A tryptophan near the end of the chain is the most distinctive residue of this binding site, its broad ring lying among aliphatic and acidic side chains. The target is an ankyrin repeat-containing domain protein from Petromyces alliaceus, possibly just one domain of it, and the binder is a helical minibinder of 93 residues.

Target sequence: MRSLYLAAYNGHESTVRLLLGHGATIGTEWRCLKDIGRSGNSGIIMAFVEACSSITDETHRKWALENLWGDM

Starting binder: SEELALELSGLSGSVLRAVQRFIRVNSSMLQEIRSNPRRQTPSQIRLFKEFNRRSYRRFHRRHARYMSRSTRRALERVAEEIDAEFEALEEAS

This is the structural model for those sequences.
Amino acid sequence: MRSLYLAAYNGHESTVRLLLGHGATIGTEWRCLKDIGRSGNSGIIMAFVEACSSITDETHRKWALENLWGDM
Amino acid sequence: SEELALELSGLSGSVLRAVQRFIRVNSSMLQEIRSNPRRQTPSQIRLFKEFNRRSYRRFHRRHARYMSRSTRRALERVAEEIDAEFEALEEAS
Repeated sequence: MRSLYLAAYNGHESTVRLLLGHGATIGTEWRCLKDIGRSGNSGIIMAFVEACSSITDETHRKWALENLWGDM
Repeated sequence: SEELALELSGLSGSVLRAVQRFIRVNSSMLQEIRSNPRRQTPSQIRLFKEFNRRSYRRFHRRHARYMSRSTRRALERVAEEIDAEFEALEEAS
């Protein structure tokens, strides 16, 4: 499991934002994205909304956001 | 609101938990933006507003058939109020 998602699962918002700011990317880990959306941690969800919305590939961006908001 | 509280008392456990999560997440986002007004740009607030709208559409699609008409109306008003708060924050930012 990537450090980005481990920090998110542990509720470490500052670490999540640090990793995203240093180039950590949203990959294909759809279950991880769904789990973050379900977590109810608004600060971490906000960080992931920002990161997912910055994905340049339209298909990947839409897919990531749908997994993030799909189970809220 | 009093109306929403009455409607929630009649919901099943899984639908109730989903409603509470939707309200909690979006209310907490609004609170974070209000508490740190310089942290968020208008473009970021717009992203969170759109996230709220899409979250509500998915929630409604999944759960609406298990709710009374009055419960659905009450939730729609709450979703509209949350959306209006995001709009106001976007304009003020």

All structures and effects on binding described here come from computation, and none from measurement at the bench. Each mutant is made from, and compared with, the current lead, which is initially the starting binder. Residues belong to the binder unless assigned to the target.

## Mutant 1

What does p.Ile33Leu + p.Gln44His + p.Leu47Tyr do?

Prediction: Predicted affinity falls sharply. In the lead, Ile33 on helix 2 grazes target Met46, while on helix 3 Gln44 hydrogen-bonds to target Glu50 and Leu47 rests against target Ser53. The two new rings may fit poorly, but the mutant has no reliable bound model to show this.

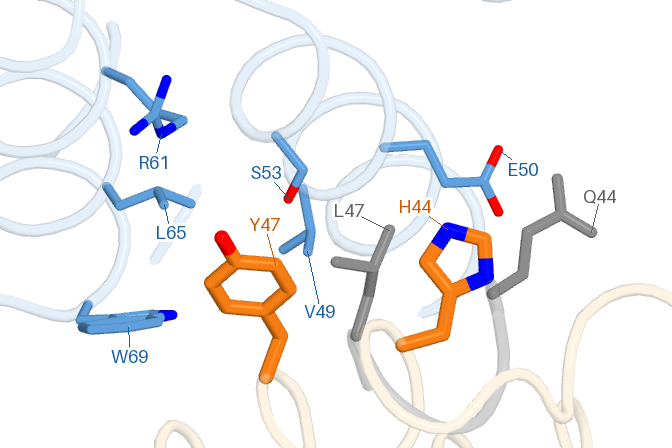
Close-up of p.Leu47Tyr and p.Gln44His with target Val49, Glu50 and Ser53; old side chains are gray, new ones orange and target residues blue. The close-ups each come from a single predicted structure, whose polar contacts are dashed; the description keeps to bonds found in a majority of the models.

## Mutant 2

How does p.Arg21Asp + p.Ile33Leu + p.Phe48Trp fare?

Prediction: It is predicted to impair binding severely, and its placement is uncertain. Arg21 on helix 2 normally lies against target Arg38 and Met72, and Phe48 on helix 3 covers target Met46, Val49 and Glu50. Aspartate may be too short and tryptophan too bulky, though neither can be separated from the change at 33.

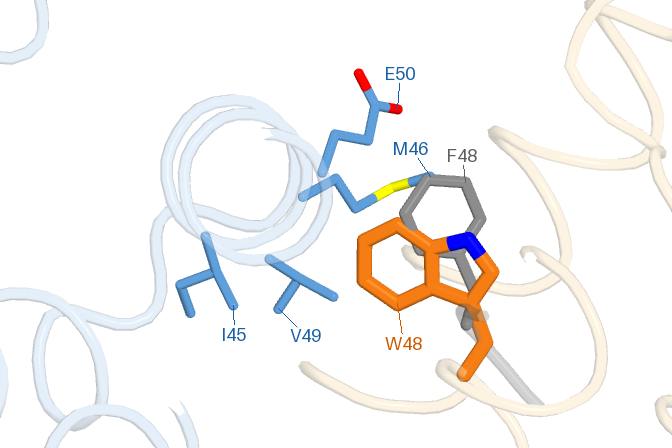
p.Phe48Trp with target Ile45, Met46, Val49 and Glu50.

## Mutant 3

What follows from p.Arg21Glu + p.Gln44Arg + p.Phe48Asp?

Prediction: The predicted effect is strongly negative, with no dependable complex. Arginine at 44 could in principle pair with target Glu50, and glutamate at 21 with target Arg38. Aspartate at 48, however, brings a negative charge to a greasy patch beside target Glu50, which may outweigh any such gain.

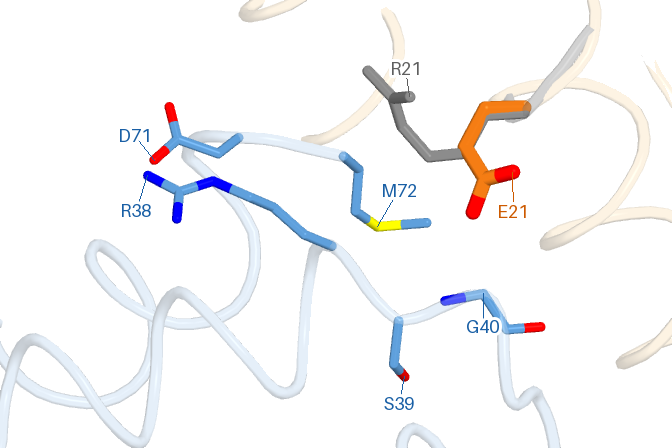
p.Arg21Glu, overlaid on the lead's pose, with target Arg38, Asp71 and Met72.

## Mutant 4

Does p.Arg62Lys make a difference?

Prediction: Predicted affinity is essentially unchanged, and the lead stays. Arg62 on helix 3 forms a salt bridge with target Asp71 and a hydrogen bond to the backbone of target Gly70. Lysine keeps only the bridge, suggesting that the hydrogen bond adds little.

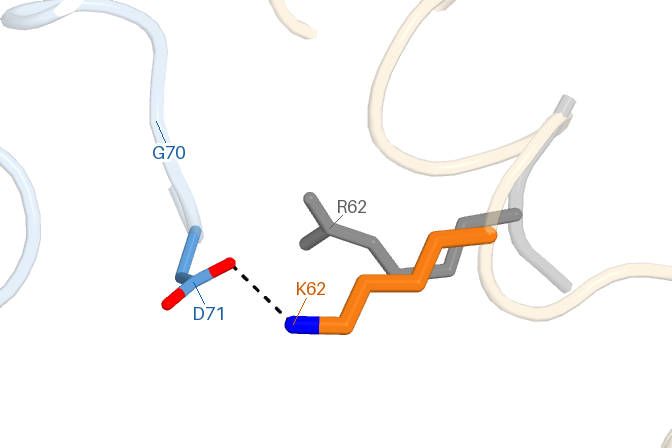
p.Arg62Lys with target Gly70 and Asp71.

## Mutant 5

What happens with p.Glu32Leu + p.Arg39Asn + p.Arg62Trp?

Prediction: Predicted affinity drops steeply. Glu32 on helix 2 touches target Met46 and sits near target Glu13, while loop residue Arg39 is near target Arg17. Removing these like-charge pairings looks helpful, but tryptophan at 62 also forfeits the salt bridge. Without a trustworthy pose, the cause stays open.

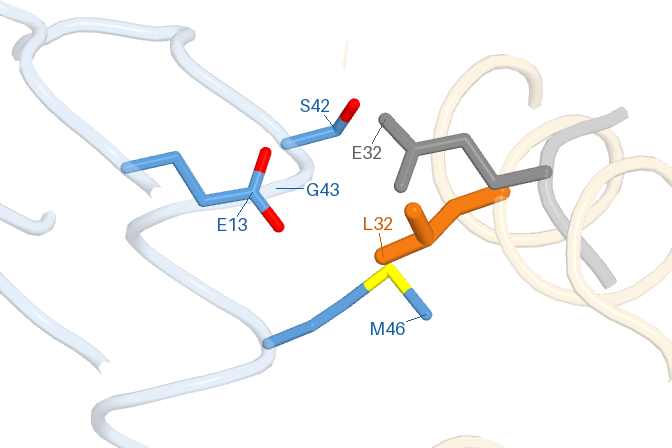
p.Glu32Leu, superimposed on the lead's pose, with target Glu13 and Met46.

## Mutant 6

How does the binder respond to p.Gln44Met + p.Phe51Leu + p.Ser55Asp?

Prediction: The set is predicted to impair binding greatly, and no clear binding mode emerges. Phe51 on helix 3 spans target Ile45, Val49, Leu68, Trp69 and Met72, a hydrophobic surface that leucine may underfill. Methionine also gives up the hydrogen bond of Gln44, and aspartate adds charge where Ser55 skims target Trp69 and Met72.

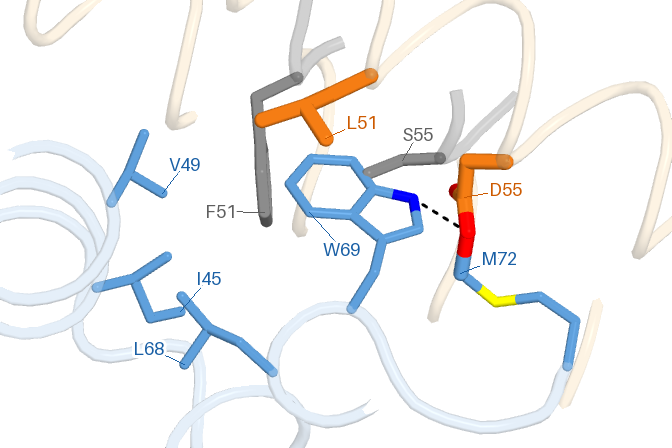
p.Phe51Leu and p.Ser55Asp with target Ile45, Val49, Leu68, Trp69 and Met72.

## Mutant 7

What does p.Phe48Asn do on its own?

Prediction: The predicted effect is negative, and the pose becomes uncertain. This single mutation shows that position 48 matters. A small polar amide is probably a poor substitute for a ring covering target Met46 and Val49.

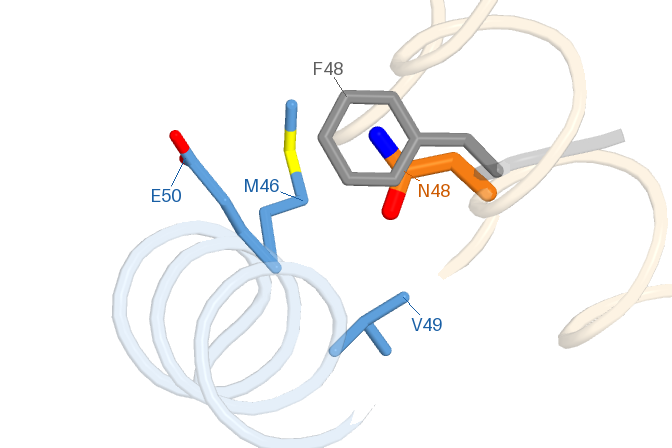
p.Phe48Asn with target Met46, Val49 and Glu50.

## Mutant 8

Where does p.Arg21Glu + p.Phe48Val + p.Arg54Lys take the design?

Prediction: Predicted affinity falls, with no convincing bound arrangement. Valine keeps position 48 hydrophobic but may lack reach. The charge reversal at 21 could also be responsible, as could replacing Arg54, which leans from helix 3 onto target Trp69.

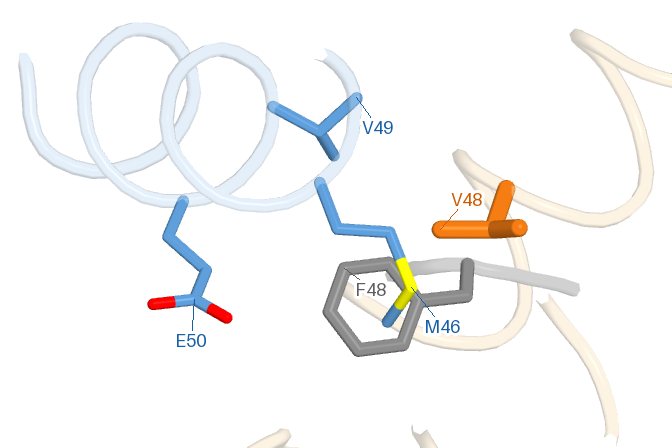
p.Phe48Val with target Met46, Val49 and Glu50.

## Mutant 9

What is the effect of p.Leu47Ala + p.Phe48Leu + p.Arg58Lys?

Prediction: This combination is predicted to improve binding and becomes the current lead. Ala47 only brushes target Val49 and Ser53, while Leu48 still covers target Met46 and Val49. Further along helix 3, Lys58 keeps arginine's contact with target Trp69 and trades a salt bridge to target Glu66 for a hydrogen bond to the backbone of target Gly70.

Elsewhere, Ile33 settles against target Met46 and Gln44 against target Glu50, while Val25 leaves target Met72 and Arg62 loses its salt bridge. Smaller side chains may let the helices seat differently, but no single mutation can be credited.

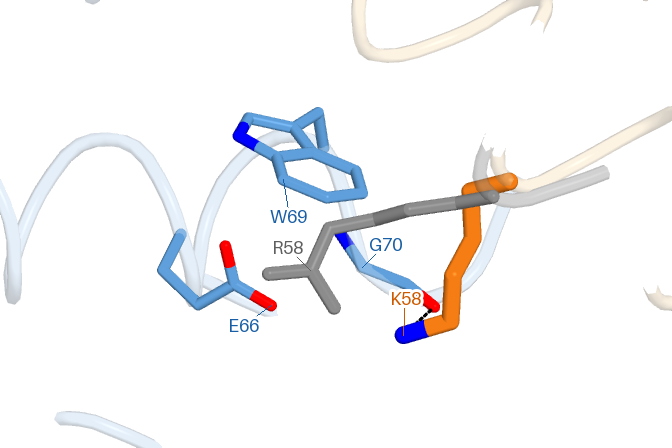
p.Arg58Lys with target Glu66, Trp69 and Gly70.

## Mutant 10

What comes of p.Arg21His?

Prediction: Predicted affinity rises, and the mutation is carried forward. In the lead, Arg21 touches target Gly40 and Met72 and hydrogen-bonds to the backbone of target Asp71. Histidine bonds instead to the backbone of target Gly37 and lies against target Arg38 and Met72, while Arg62 picks up the backbone bond to target Asp71. A compact, mostly neutral ring plausibly suits a spot beside a target arginine.

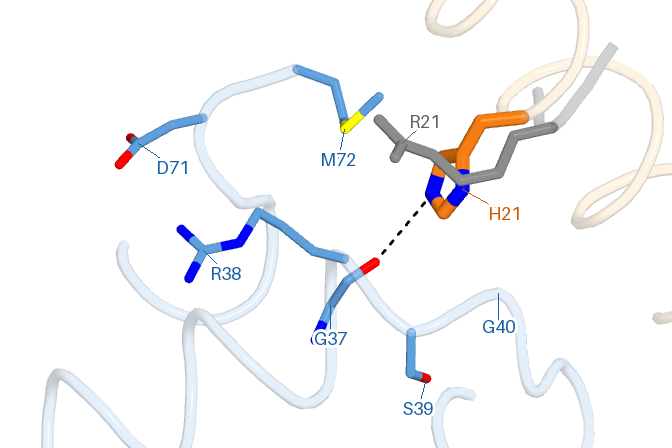
p.Arg21His with target Gly37, Arg38, Asp71 and Met72.

## Mutant 11

How does p.Met29Ile + p.Arg62Val + p.His63Phe compare?

Prediction: The predicted effect is heavily negative, and the binder cannot be placed reliably. Met29 on helix 2 covers target Ile45 and Met46, which branched isoleucine may reach less well. Arg62 and His63 hydrogen-bond to the backbone of target Asp71 and Met72 respectively, something valine and phenylalanine side chains cannot do.

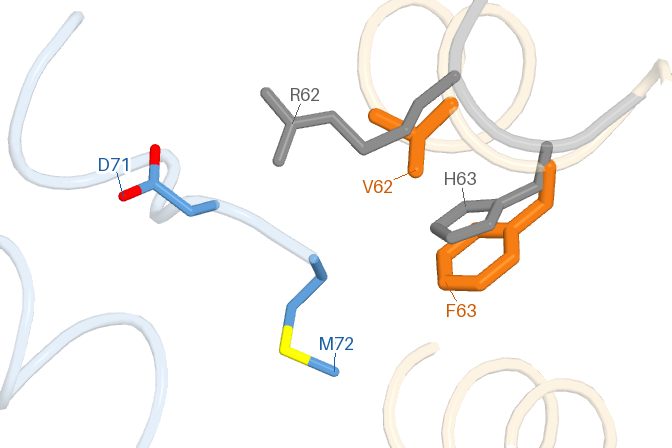
p.Arg62Val and p.His63Phe, overlaid on the lead's pose, with target Asp71 and Met72.

## Mutant 12

What about p.Ile33Leu + p.Ala47Ser + p.Lys58Gln?

Prediction: Predicted affinity falls a long way. Leu33 and Ser47 keep their predecessors' contacts. In this lead, Lys58 bridges target Glu66 and Asp71 and touches target Trp69, though it is also near target Lys34; glutamine retains only the backbone bond to target Gly70. Gln44 takes over from Gln40 in bonding to target Glu50, and Val25 leaves target Gly40. The lost charge at 58 is a plausible cause, but it is not isolated.

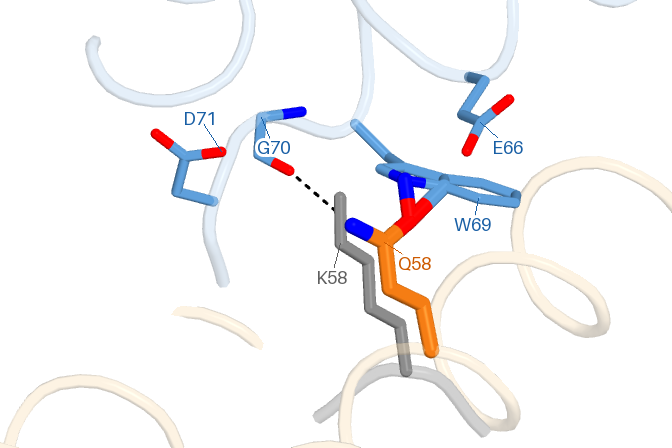
p.Lys58Gln with target Glu66, Trp69, Gly70 and Asp71.

## Mutant 13

What results from p.Arg39Met + p.Phe51Met + p.Lys58Ser?

Prediction: The trio is predicted to impair binding badly, leaving no credible pose. Arg39 hardly reaches target Glu13, so the other changes are likelier causes. Methionine replaces the flat ring on the target's hydrophobic surface with a flexible chain, and serine cannot make the salt bridges of Lys58.

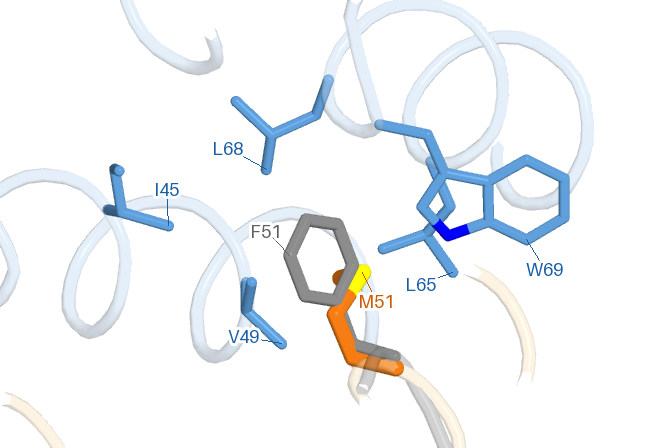
p.Phe51Met, superimposed on the lead's pose, with target Ile45, Val49, Leu68 and Trp69.

## Mutant 14

How does p.Gln40Tyr affect binding?

Prediction: The predicted effect is large and negative. Gln40, in the loop before helix 3, hydrogen-bonds to target Glu50. Tyrosine may be too bulky or rigid to do the same, though the mutant's pose is too uncertain to tell.

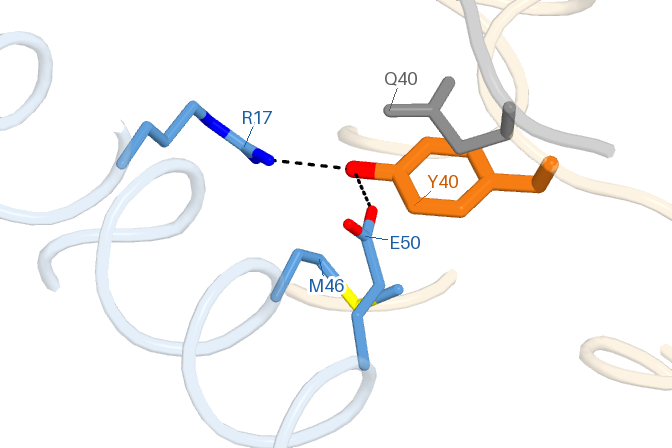
p.Gln40Tyr with target Arg17, Met46 and Glu50.

## Mutant 15

What does p.Glu7Ile + p.Ser9Arg + p.Arg54Ile bring?

Prediction: Predicted affinity rises sharply, making this the current lead. Positions 7 and 9 on helix 1 have no lasting target contact before or after. Where Arg54 touches target Trp69, Ile54 lies against target Leu65 and Glu66, and an aliphatic side chain plausibly suits that leucine.

Ala47 also closes on target Ser53, Gln40 and Leu48 pack against target Glu50, and Glu32 no longer sits close to target Glu13. Lys58 loses its bridge to target Glu66, and Arg62 its backbone bond. Ile54 is the natural explanation, but indirect effects from helix 1 remain possible.

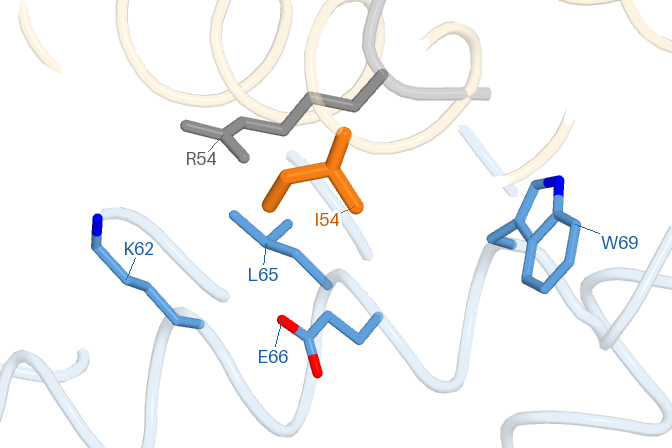
p.Arg54Ile with target Leu65, Glu66 and Trp69.

## Mutant 16

What does p.Arg62Lys do in this setting?

Prediction: Predicted affinity holds about level, so arginine stays. Arg62 now rests on target Trp69, whereas lysine touches target Met72 and makes both a salt bridge and a backbone hydrogen bond with target Asp71. Lys58 regains its bridge to target Glu66, and His63 loses its packing against target Met72. The added polar contacts bring no evident gain, perhaps because water competes for them.

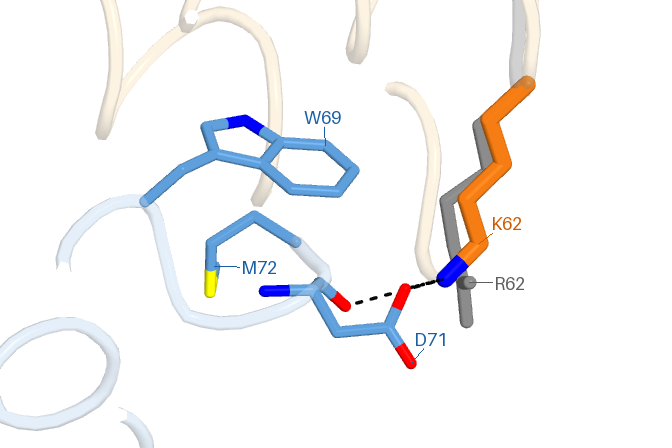
p.Arg62Lys with target Trp69, Asp71 and Met72.

## Mutant 17

How does p.Ala47Arg + p.Glu50Gln + p.Phe51His turn out?

Prediction: It is predicted to impair binding severely, with no well-defined complex. Arginine may crowd the spot where Ala47 meets target Val49 and Ser53. Binder Glu50, on helix 3, touches target Leu65 and forms a salt bridge with target Arg61 that glutamine cannot keep. Histidine makes position 51 smaller and more polar. Any of these could contribute.

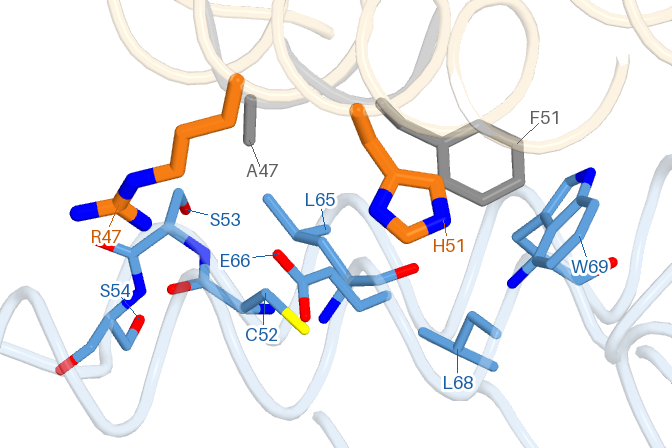
p.Phe51His and p.Ala47Arg, overlaid on the lead's pose, with target Ser53, Leu65, Leu68 and Trp69.

## What the predictions favor

Mutant 15 is the best design overall, with a confidently modelled interface and far higher predicted affinity than the start. It carries p.Glu7Ile + p.Ser9Arg + p.Arg21His + p.Leu47Ala + p.Phe48Leu + p.Arg54Ile + p.Arg58Lys.

Its sequence: SEELALILRGLSGSVLRAVQHFIRVNSSMLQEIRSNPRRQTPSQIRALKEFNRISYRKFHRRHARYMSRSTRRALERVAEEIDAEFEALEEAS

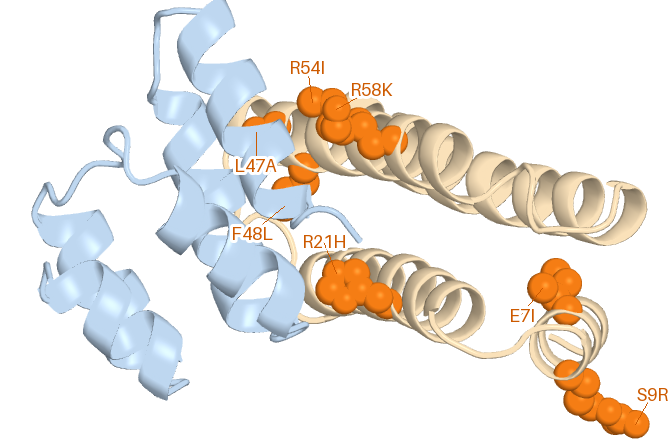
The whole final complex, with the target pale blue, the binder pale orange and side chains that differ from the start as orange spheres.

The predictions favor hydrophobic coverage of target Ile45, Met46, Val49, Leu65, Leu68 and Trp69. Helix 3 supplies Phe51 at the center, flanked by Leu48, Ile54 and a small Ala47, while helix 2 adds Val25, Met29 and Ile33. Around this core they favor histidine at 21 by the backbone of target Gly37, glutamine at 40 facing target Glu50, glutamate at 50 facing target Arg61, and His63 at target Met72. Long, positive side chains suit 58 and 62, near target Trp69 and its acidic neighbors, with arginine and lysine about equal at 62.

The clearest things to avoid are asparagine at 48 and tyrosine at 40, each predicted to impair binding on its own. With less certainty, because they occur only alongside other mutations, the predictions also disfavor replacing Phe51, leucine at 33, acidic residues at 21, bulky ones at 47, and removing the positive charge at 58 or 62.